# Designing a minibinder against methyltransferase H

A tryptophan, set in a loop beside a methionine and a proline, is the landmark of this site on ribosomal RNA large subunit methyltransferase H from Beijerinckia indica subsp. indica. Nearby helices add leucines, tyrosines and charged side chains. All structures and binding changes here are computed by a model, not measured.

Target sequence: MRLQLIGIGRTKAGAERELTARYLERAGQAGRAIGFPSVELREIEESRARRGDERKAQEGKAIRALLQPASLIVAFDEHGRSIDSEGFADCLGQARDSGKAMMHFLIGGADGLEPALTESAAFVFAFGKMTWPHQLVRIMAAEQIYRAMTILGHHPYHRA

Starting binder, 91 residues: GRRRRRRVLRRGRRLFRRNYPLGDDIFGVLLRVLFELVEFLEADSPEERALASAFKSRFLELLVSGEIDPDEDEESALEKFFSAMEEVLDS

Co-folded model of the target and the binder:
């Protein structure tokens, strides 16, 4: 199953971009042998619309243009449920075993995701009760994807 | 005041000690410490929620500005993380 992280906002060269890339590269390396042949990041520019609902709608349209047919959608949103690393890994493993070709991980911009995307997602997860800067959510999501690969592959990185 | 500063720093150091043996990578551990500290503060009061937001923003600033480097040693990264938390508490 291919994995694709879709983030709203382009990151400049710097530590946050490097950390995200580092965890996704590790995830790709760890995942190949266990049924995850690729992990990629797709960045979408933040909308410049003056209203928050218009920004979310324009960003949502751009996200939907990337979504593959018969894929599984995971949204990271502040209104999502909390899940631990083992539960997150089980989610990825079950999707792979069900024959899904692609899993998309969606991270909104400063205004969050368009509601239609979170309502249609198979899973909606949160990194806590309050809004996080979306750049930090991206790093955290990338690290959790890598950790999920190590759990599913029984790699010693994850120590429960 | 001083009591709040001590309480928050003591909690942060306790969270580090708990999470450090569970991680292979200093940045993964620091992200978990930040996450758990923020959850602790957000459960409390409006003032503590503002402090939690300031910690999230300050850590992002460390990354974006290049003050913290992904290739620096663990001790240096740890010192910068807690120094930044002290700055937020003192402002």
């Amino acid at each position: 199953m291919r994995l694709q992280l879709i983030g709203i906002g382009r990151t400049k060269a710097g530590a946050e971009r490097e950390l995200t890339a580092r965890y996704l590269e590790r995830a790709g390396q760890a995942g190949r042998a266990i049924g995850f042949p690729s992990v990629e990041l797709r960045e979408i520019e933040e909308s410049r619309a003056r209203r928050g609902d218009e920004r979310k709608a324009q960003e949502g349209k751009a996200i939907r243009a990337l979504l593959q047919p018969a894929s599984l959608i995971v949204a990271f949103d502040e209104h999502g449920r909390s899940i631990d690393s083992e539960g997150f890994a089980d989610c990825l493993g079950q999707a792979r075993d069900s024959g899904k070709a692609m899993m998309h991980f969606l991270i909104g911009g400063a205004d969050g995701l368009e509601p239609a995307l979170t309502e249609s997602a198979a899973f909606v997860f949160a990194f806590g009760k309050m809004t996080w800067p979306h750049q930090l959510v991206r790093i955290m999501a990338a690290e959790q994807i890598y950790r999920a690969m190590t759990i599913l592959g029984h790699h010693p990185y994850h120590r429960a | 005041g001083r009591r709040r500063r001590r309480r928050v720093l003591r909690r942060g150091r306790r969270l580090f000690r708990r999470n450090y043996p569970l991680g292979d990578d200093i940045f993964g551990v620091l992200l978990r410490v930040l996450f758990e500290l923020v959850e602790f503060l957000e459960a409390d009061s409006p003032e503590e929620r503002a402090l939690a937001s300031a910690f999230k923003s300050r850590f992002l600033e460390l990354l974006v500005s290049g003050e913290i480097d992904p290739d620096e040693d663990e001790e240096s990264a740890l010192e910068k993380f807690f120094s930044a938390m002290e700055e937020v508490l003192d402002s």

Each variant makes several substitutions in the current lead, the best binder so far, and is compared with it.

## The target's helices and tryptophan loop

Q: Variant 1 makes D24I, E42M, L60Y and L63K. Binder D24 grazes target Y157 and E42 rests on target M130, while L60 covers target P133, Q135 and L136, and L63 covers target A15, E16 and L19. Would it be predicted to bind less well than the starting design?

A: Yes, far less well, and no reliable pose emerges. Replacing both leucines, one with a charged residue, may spoil a hydrophobic patch.

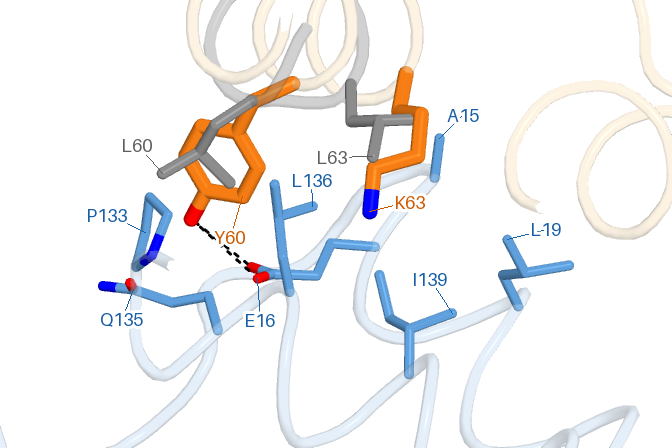
L63K and L60Y near target A15, E16, L19, P133 and L136, with old side chains gray, new ones orange and target residues blue. Here and below, any dashes link polar atoms that lie close in one sampled model; only those that persist from model to model count as bonds in the text.

Q: Variant 2 makes E39N, K56Q and P70M. Binder E39 brushes target G128. K56 hydrogen-bonds to the target's T131 backbone and lies against W132 and P133. P70 contacts target A15, E18 and L19, with a backbone hydrogen bond to R22. Does predicted binding improve?

A: Yes, and all three substitutions carry forward. Q56 keeps the hydrogen bond and adds target L136, N39 skims the tryptophan loop, and M70 sits on target E18 and L19. Binder D71 loses its salt bridge to target R22. Neutral glutamine may be cheaper to bury than lysine, though its share of the gain is unknown.

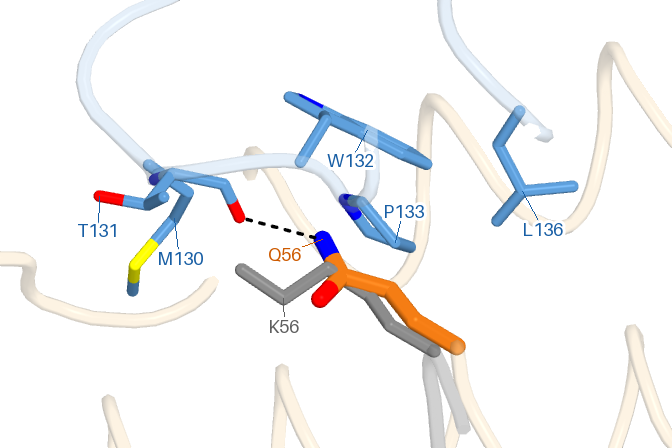
K56Q beside target T131, W132, P133 and L136.

Q: Variant 3 makes N19E, D24W, Q56Y and M70K. Binder N19 grazes target R159, D24 has no stable partner, and Q56 and M70 sit as just described. Should I expect binding to stay intact or change?

A: Expect a large change for the worse. Y56 keeps the hydrogen bond and W24 reaches target Y23, Y146 and Y157, but E19 has no lasting contact and K70 only brushes target R22. Binder D25 and G28 lose their hydrogen bonds to target Y23, and D25 shifts its salt bridge from target R26 to R22. The new aromatic packing probably cannot repay these losses.

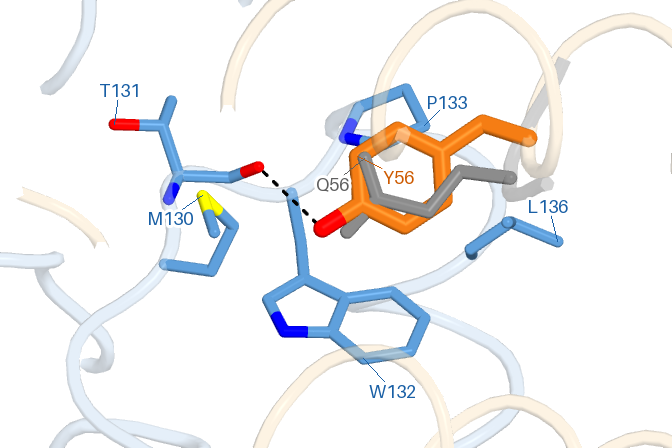
Q56Y beside target T131, W132, P133 and L136.

Q: Variant 4 makes R7E, F27V, V38N and L78E. Binder R7 and L78 have no stable target contacts, F27 lies on target L19, and V38 on target M130 and W132. Is the set predicted to be deleterious?

A: No, it is advantageous in the model and becomes the current lead. V27 touches target L19 and Y23, N38 keeps valine's partners, and both glutamates remain off the interface. Binder D24 gains a hydrogen bond to target Y146 and L22 meets target R159, though F35 leaves target W132. The smaller valine may let the binder's second helix settle differently.

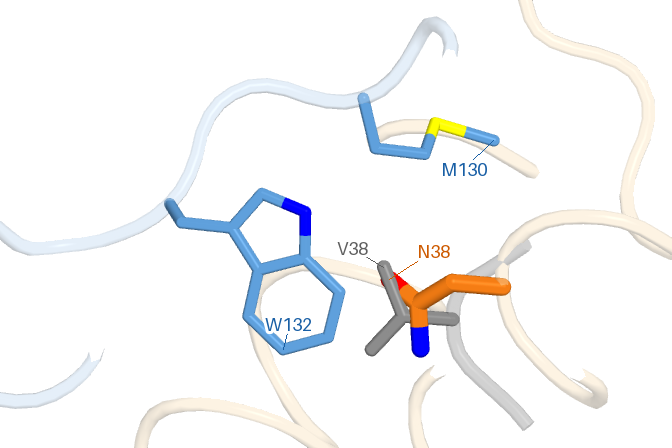
V38N against target M130 and W132.

## Around target Y23 and M130

Q: Variant 5 makes D25W, G28L, F35S and M70N. Binder D25 hydrogen-bonds to target Y23 and pairs with R26, G28's backbone also bonds to Y23, and F35 rests on target F127. M70 now spans target L19, R22, Y23 and R26. Is the binder likely to be stickier?

A: No, it is predicted to be far less sticky. W25 and L28 both press on target Y23 without hydrogen bonding to it, and the salt bridge disappears. S35 trades target F127 for W132, and N70 makes only glancing contacts. Bulk seems a poor replacement for the polar network.

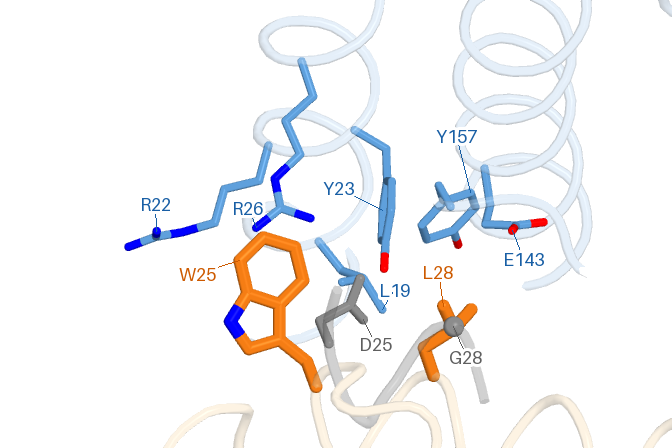
D25W and G28L near target R22, Y23, R26 and E143.

Q: Variant 6 makes A43M, A52H and G66E. Binder A43 touches target K129 and M130, A52 touches M130, and G66 grazes target A15. Would modelled binding be weaker than the current lead's?

A: Yes, much weaker. The new residues keep the old partners, and H52 adds target W132 as binder N38 loses it. Crowding is plausible, but the contacts do not explain so large a drop.

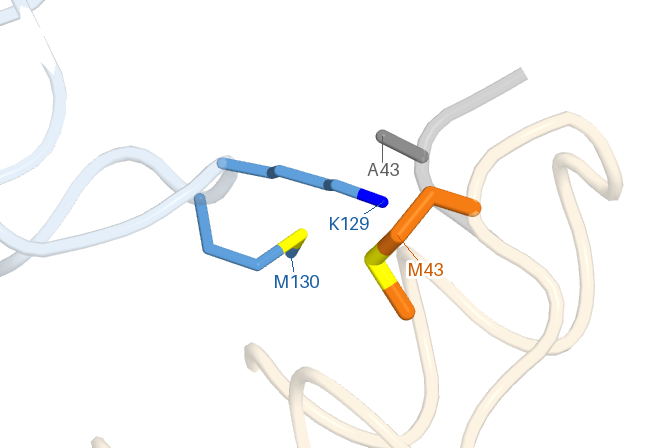
A43M beside target K129 and M130.

Q: Variant 7 makes D24W, D25S and M70I. Binder D24 bonds to target Y146 and lies on Y157, D25 holds target Y23 and R26, and M70 covers that same helix. Does this improve predicted binding?

A: No, it makes it far worse, and the binder docks differently. W24 lands on target F127 and G128, S25 bonds to target E143, and I70 lies on target Y23, E143 and Y146, its backbone bonded to R147. The aspartates may have helped fix the binder's orientation.

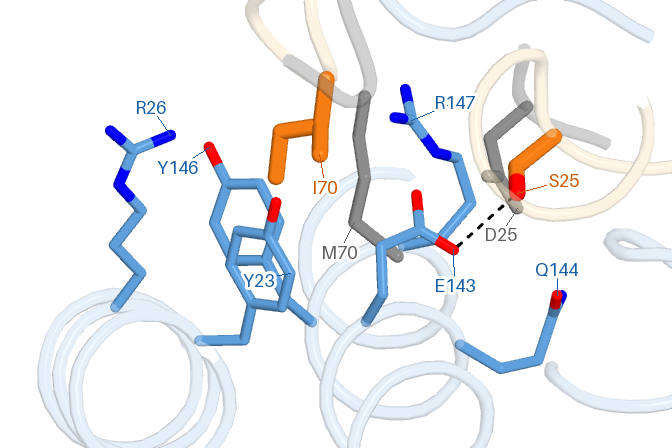
M70I and D25S near target Y23, E143, Y146 and R147, with the old binder overlaid on the new pose.

## Target P133, L136 and the neighbouring loop

Q: Variant 8 makes R18N, E48D and L60N. Binder R18 has no stable partner, E48 grazes target M130, and L60 covers target P133, Q135 and L136. Should I expect binding to hold or shift?

A: The prediction shifts sharply for the worse. N18 and D48 behave like their predecessors. N60 keeps target L136 and hydrogen-bonds to E16, but leaves P133 and Q135. Lost hydrophobic coverage is the likeliest cause.

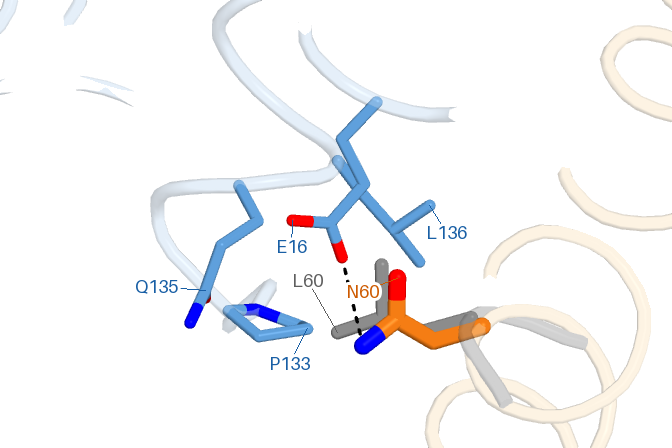
L60N among target E16, P133, Q135 and L136.

Q: Variant 9 makes F35I, E42W and F59D. Binder F35 rests on target F127, while E42 and F59 lightly touch target M130 and L136, respectively. Is this deleterious in the model?

A: Yes, severely, and the binder finds no convincing placement. An aromatic contact is removed, and aspartate at 59 may put charge near hydrophobic surface or unsettle the binder's core.

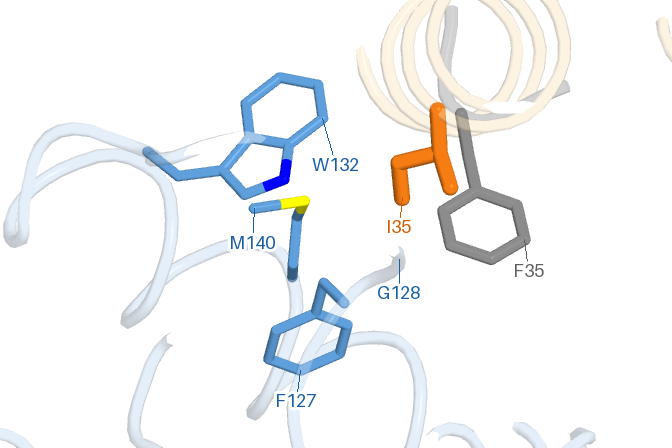
F35I near target F127, G128, W132 and M140.

Q: Variant 10 makes E42W, A43L and A52D. Binder E42 skims target M130, both alanines sit against it, and A43 also meets target K129. Is a stickier binder likely?

A: No, a far less sticky one is predicted. W42 merely brushes target K129, while L43 and D52 keep the alanines' partners. The contacts reveal little, though a carboxylate against methionine may be costly.

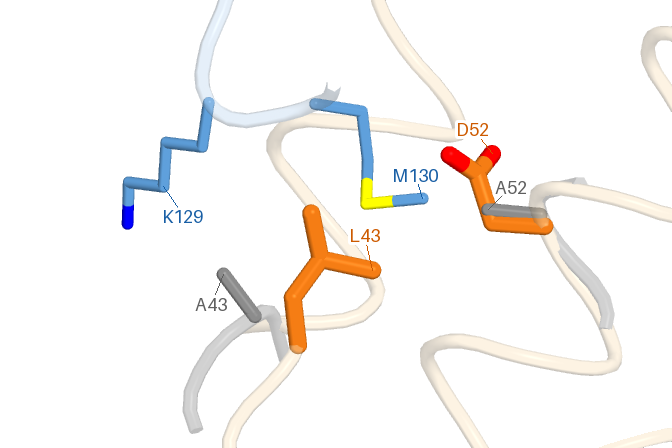
A43L and A52D beside target K129 and M130.

Q: Variant 11 makes N38M, E42L and Q56D. Binder N38 lies on target M130 and W132, E42 grazes M130, and Q56 bonds to the target's T131 backbone. Would it be expected to bind less well?

A: Yes, by a wide margin. M38 keeps the same partners and L42 brushes target K129. D56 still touches target W132 and P133 but loses the hydrogen bond, plausibly because aspartate is shorter and, unlike lysine or glutamine, cannot donate one.

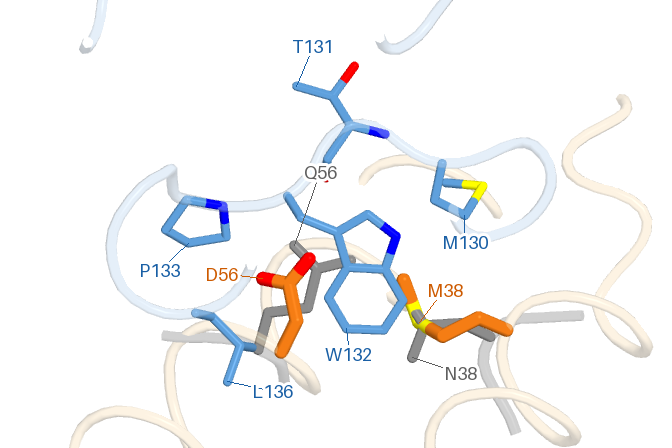
Q56D and N38M around target M130, T131, W132 and P133.

Q: Variant 12 makes R18H, L41V and A43E. Binder R18 is off the interface, L41 skims target M130, and A43 meets target K129 and M130. Does computed binding improve?

A: No, it becomes much worse. H18 and V41 have no lasting contacts, and E43 touches target K129 without a salt bridge and leaves M130. Binder D24 also loses target Y146 and Y157, suggesting that the disturbance spreads across the interface.

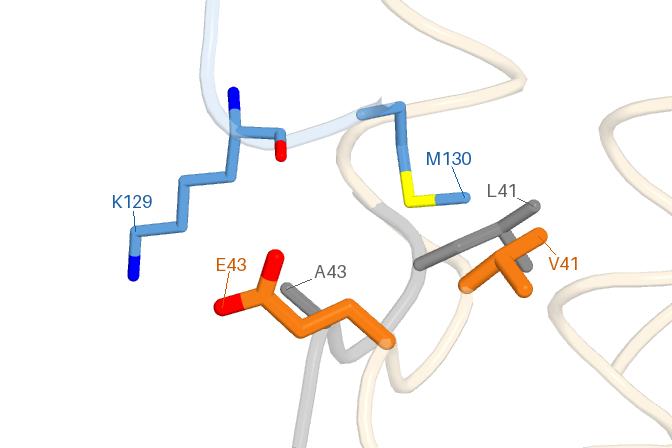
A43E and L41V near target K129 and M130.

## The target's C-terminal region

Q: Variant 13 makes V27M, R32K, L34W and E42M. Binder V27 touches target L19 and Y23, L34 lies on target W132, and E42 grazes M130. R32 bonds to the target's R159 backbone despite sitting near positively charged target R147. Should I expect binding to survive unchanged?

A: No, expect it to be far worse, with no dependable pose. Larger residues at 27 and 34 may crowd the second helix, but the cause cannot be singled out.

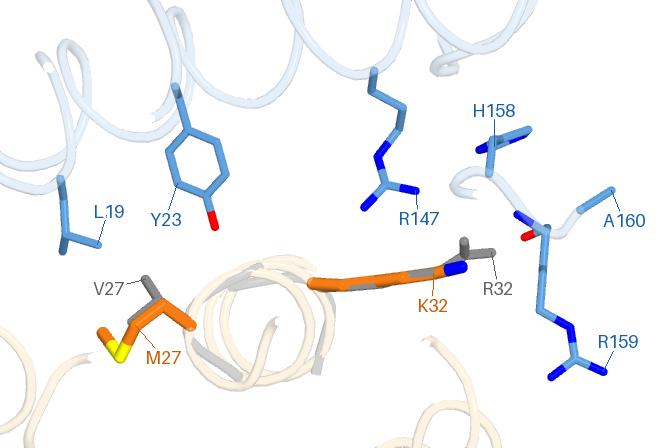
V27M and R32K near target L19, Y23, R147 and R159.

Q: Variant 14 makes R32W, N39H and A43T. Binder R32 sits as just described, N39 brushes target G128 and K129, and A43 meets target K129 and M130. Are these predicted to be deleterious?

A: Yes, strongly. W32 lies against target R147, H39 skims target S82 and G128, and T43 keeps alanine's partners. Removing the charge repulsion apparently does not make up for losing the bond to target R159 and binder D24's hold on target Y146 and Y157.

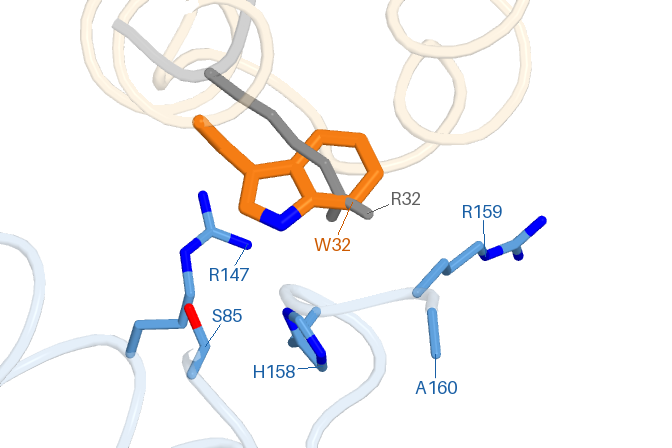
R32W near target R147, H158, R159 and A160.

## The target's tyrosines and first helix

Q: Variant 15 makes D24Q, N39Q and L63Y. Binder D24 holds target Y146 and Y157, N39 grazes target G128 and K129, and L63 rests on target L19. Is the binder likely to grip better?

A: No, its predicted grip is weaker. Y63 adds target A15 and Q39 changes little, but Q24 only skims target Y157 and R159. Losing the hydrogen bond to target Y146 may outweigh the added packing.

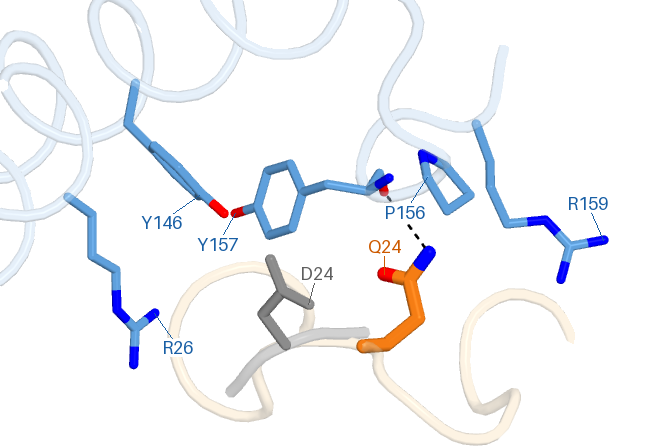
D24Q near target Y146, Y157 and R159.

Q: Variant 16 makes D25V, L60Y and L63Y. Binder D25 holds target Y23 and R26, L60 covers target P133, Q135 and L136, and L63 touches target L19. Would predicted binding fall below the current lead's?

A: Yes. Y60 hydrogen-bonds to target E16 but leaves P133, and Y63 bonds to the target's A15 and E16 backbone. V25 moves onto target L19 and R22, giving up aspartate's polar links, while binder G28 loses target Y23 and D24 bonds to target Y23 and Y157 instead of Y146. The new bonds probably do not compensate for the old network.

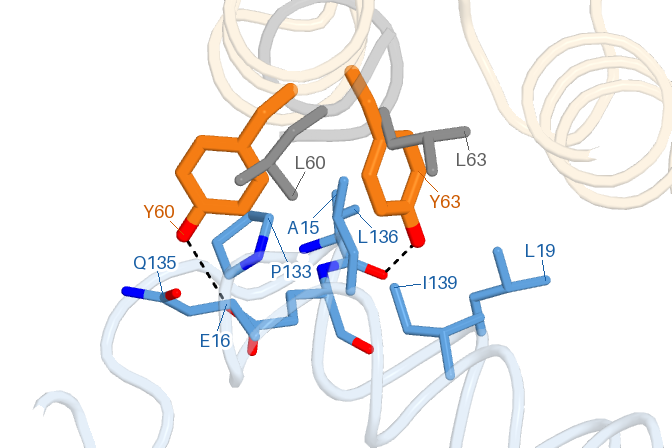
L63Y and L60Y near target A15, E16, L19, Q135 and L136.

## What this target wants from a binder

The best design is variant 4, which carries R7E, F27V, V38N, E39N, K56Q, P70M and L78E. It is predicted to bind better than the start, with a confidently modelled interface.

Final binder: GRRRRREVLRRGRRLFRRNYPLGDDIVGVLLRVLFELNNFLEADSPEERALASAFQSRFLELLVSGEIDMDEDEESAEEKFFSAMEEVLDS

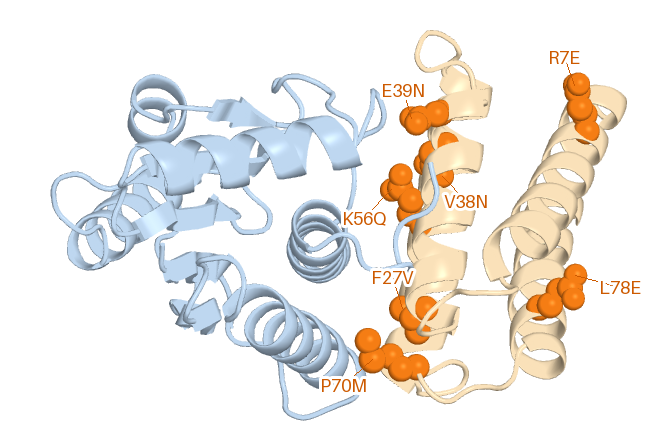
The final complex, with the target pale blue, the binder pale orange and side chains that differ from the start as orange spheres.

Substitutions always came in groups, so preferences at single positions are inferences. The predictions favor a polar anchor: binder D24 bonded to target Y146, D25 to target Y23 and R26, and G28's backbone to Y23. Binder R32 adds a bond to the target's R159 backbone, and D71 pairs with target R22. Beside this anchor they favor aliphatic residues, with binder V27, L63 and M70 around target L19, and L60 over target P133 and L136.

At the tryptophan loop, they favor binder L34 and N38 against target W132, F35 on target F127, a neutral hydrogen-bond donor at 56 for the target's T131 backbone, and small alanines at 43 and 52 beside target M130.

They disfavor replacing the anchoring aspartates, enlarging those alanines, putting acids at 56 or 59, or making 60 or 70 polar. Every variant with a hydrophobic residue at 42 also fares far worse in the model, and extra aromatic bulk never comes with a predicted gain, even where it adds contacts.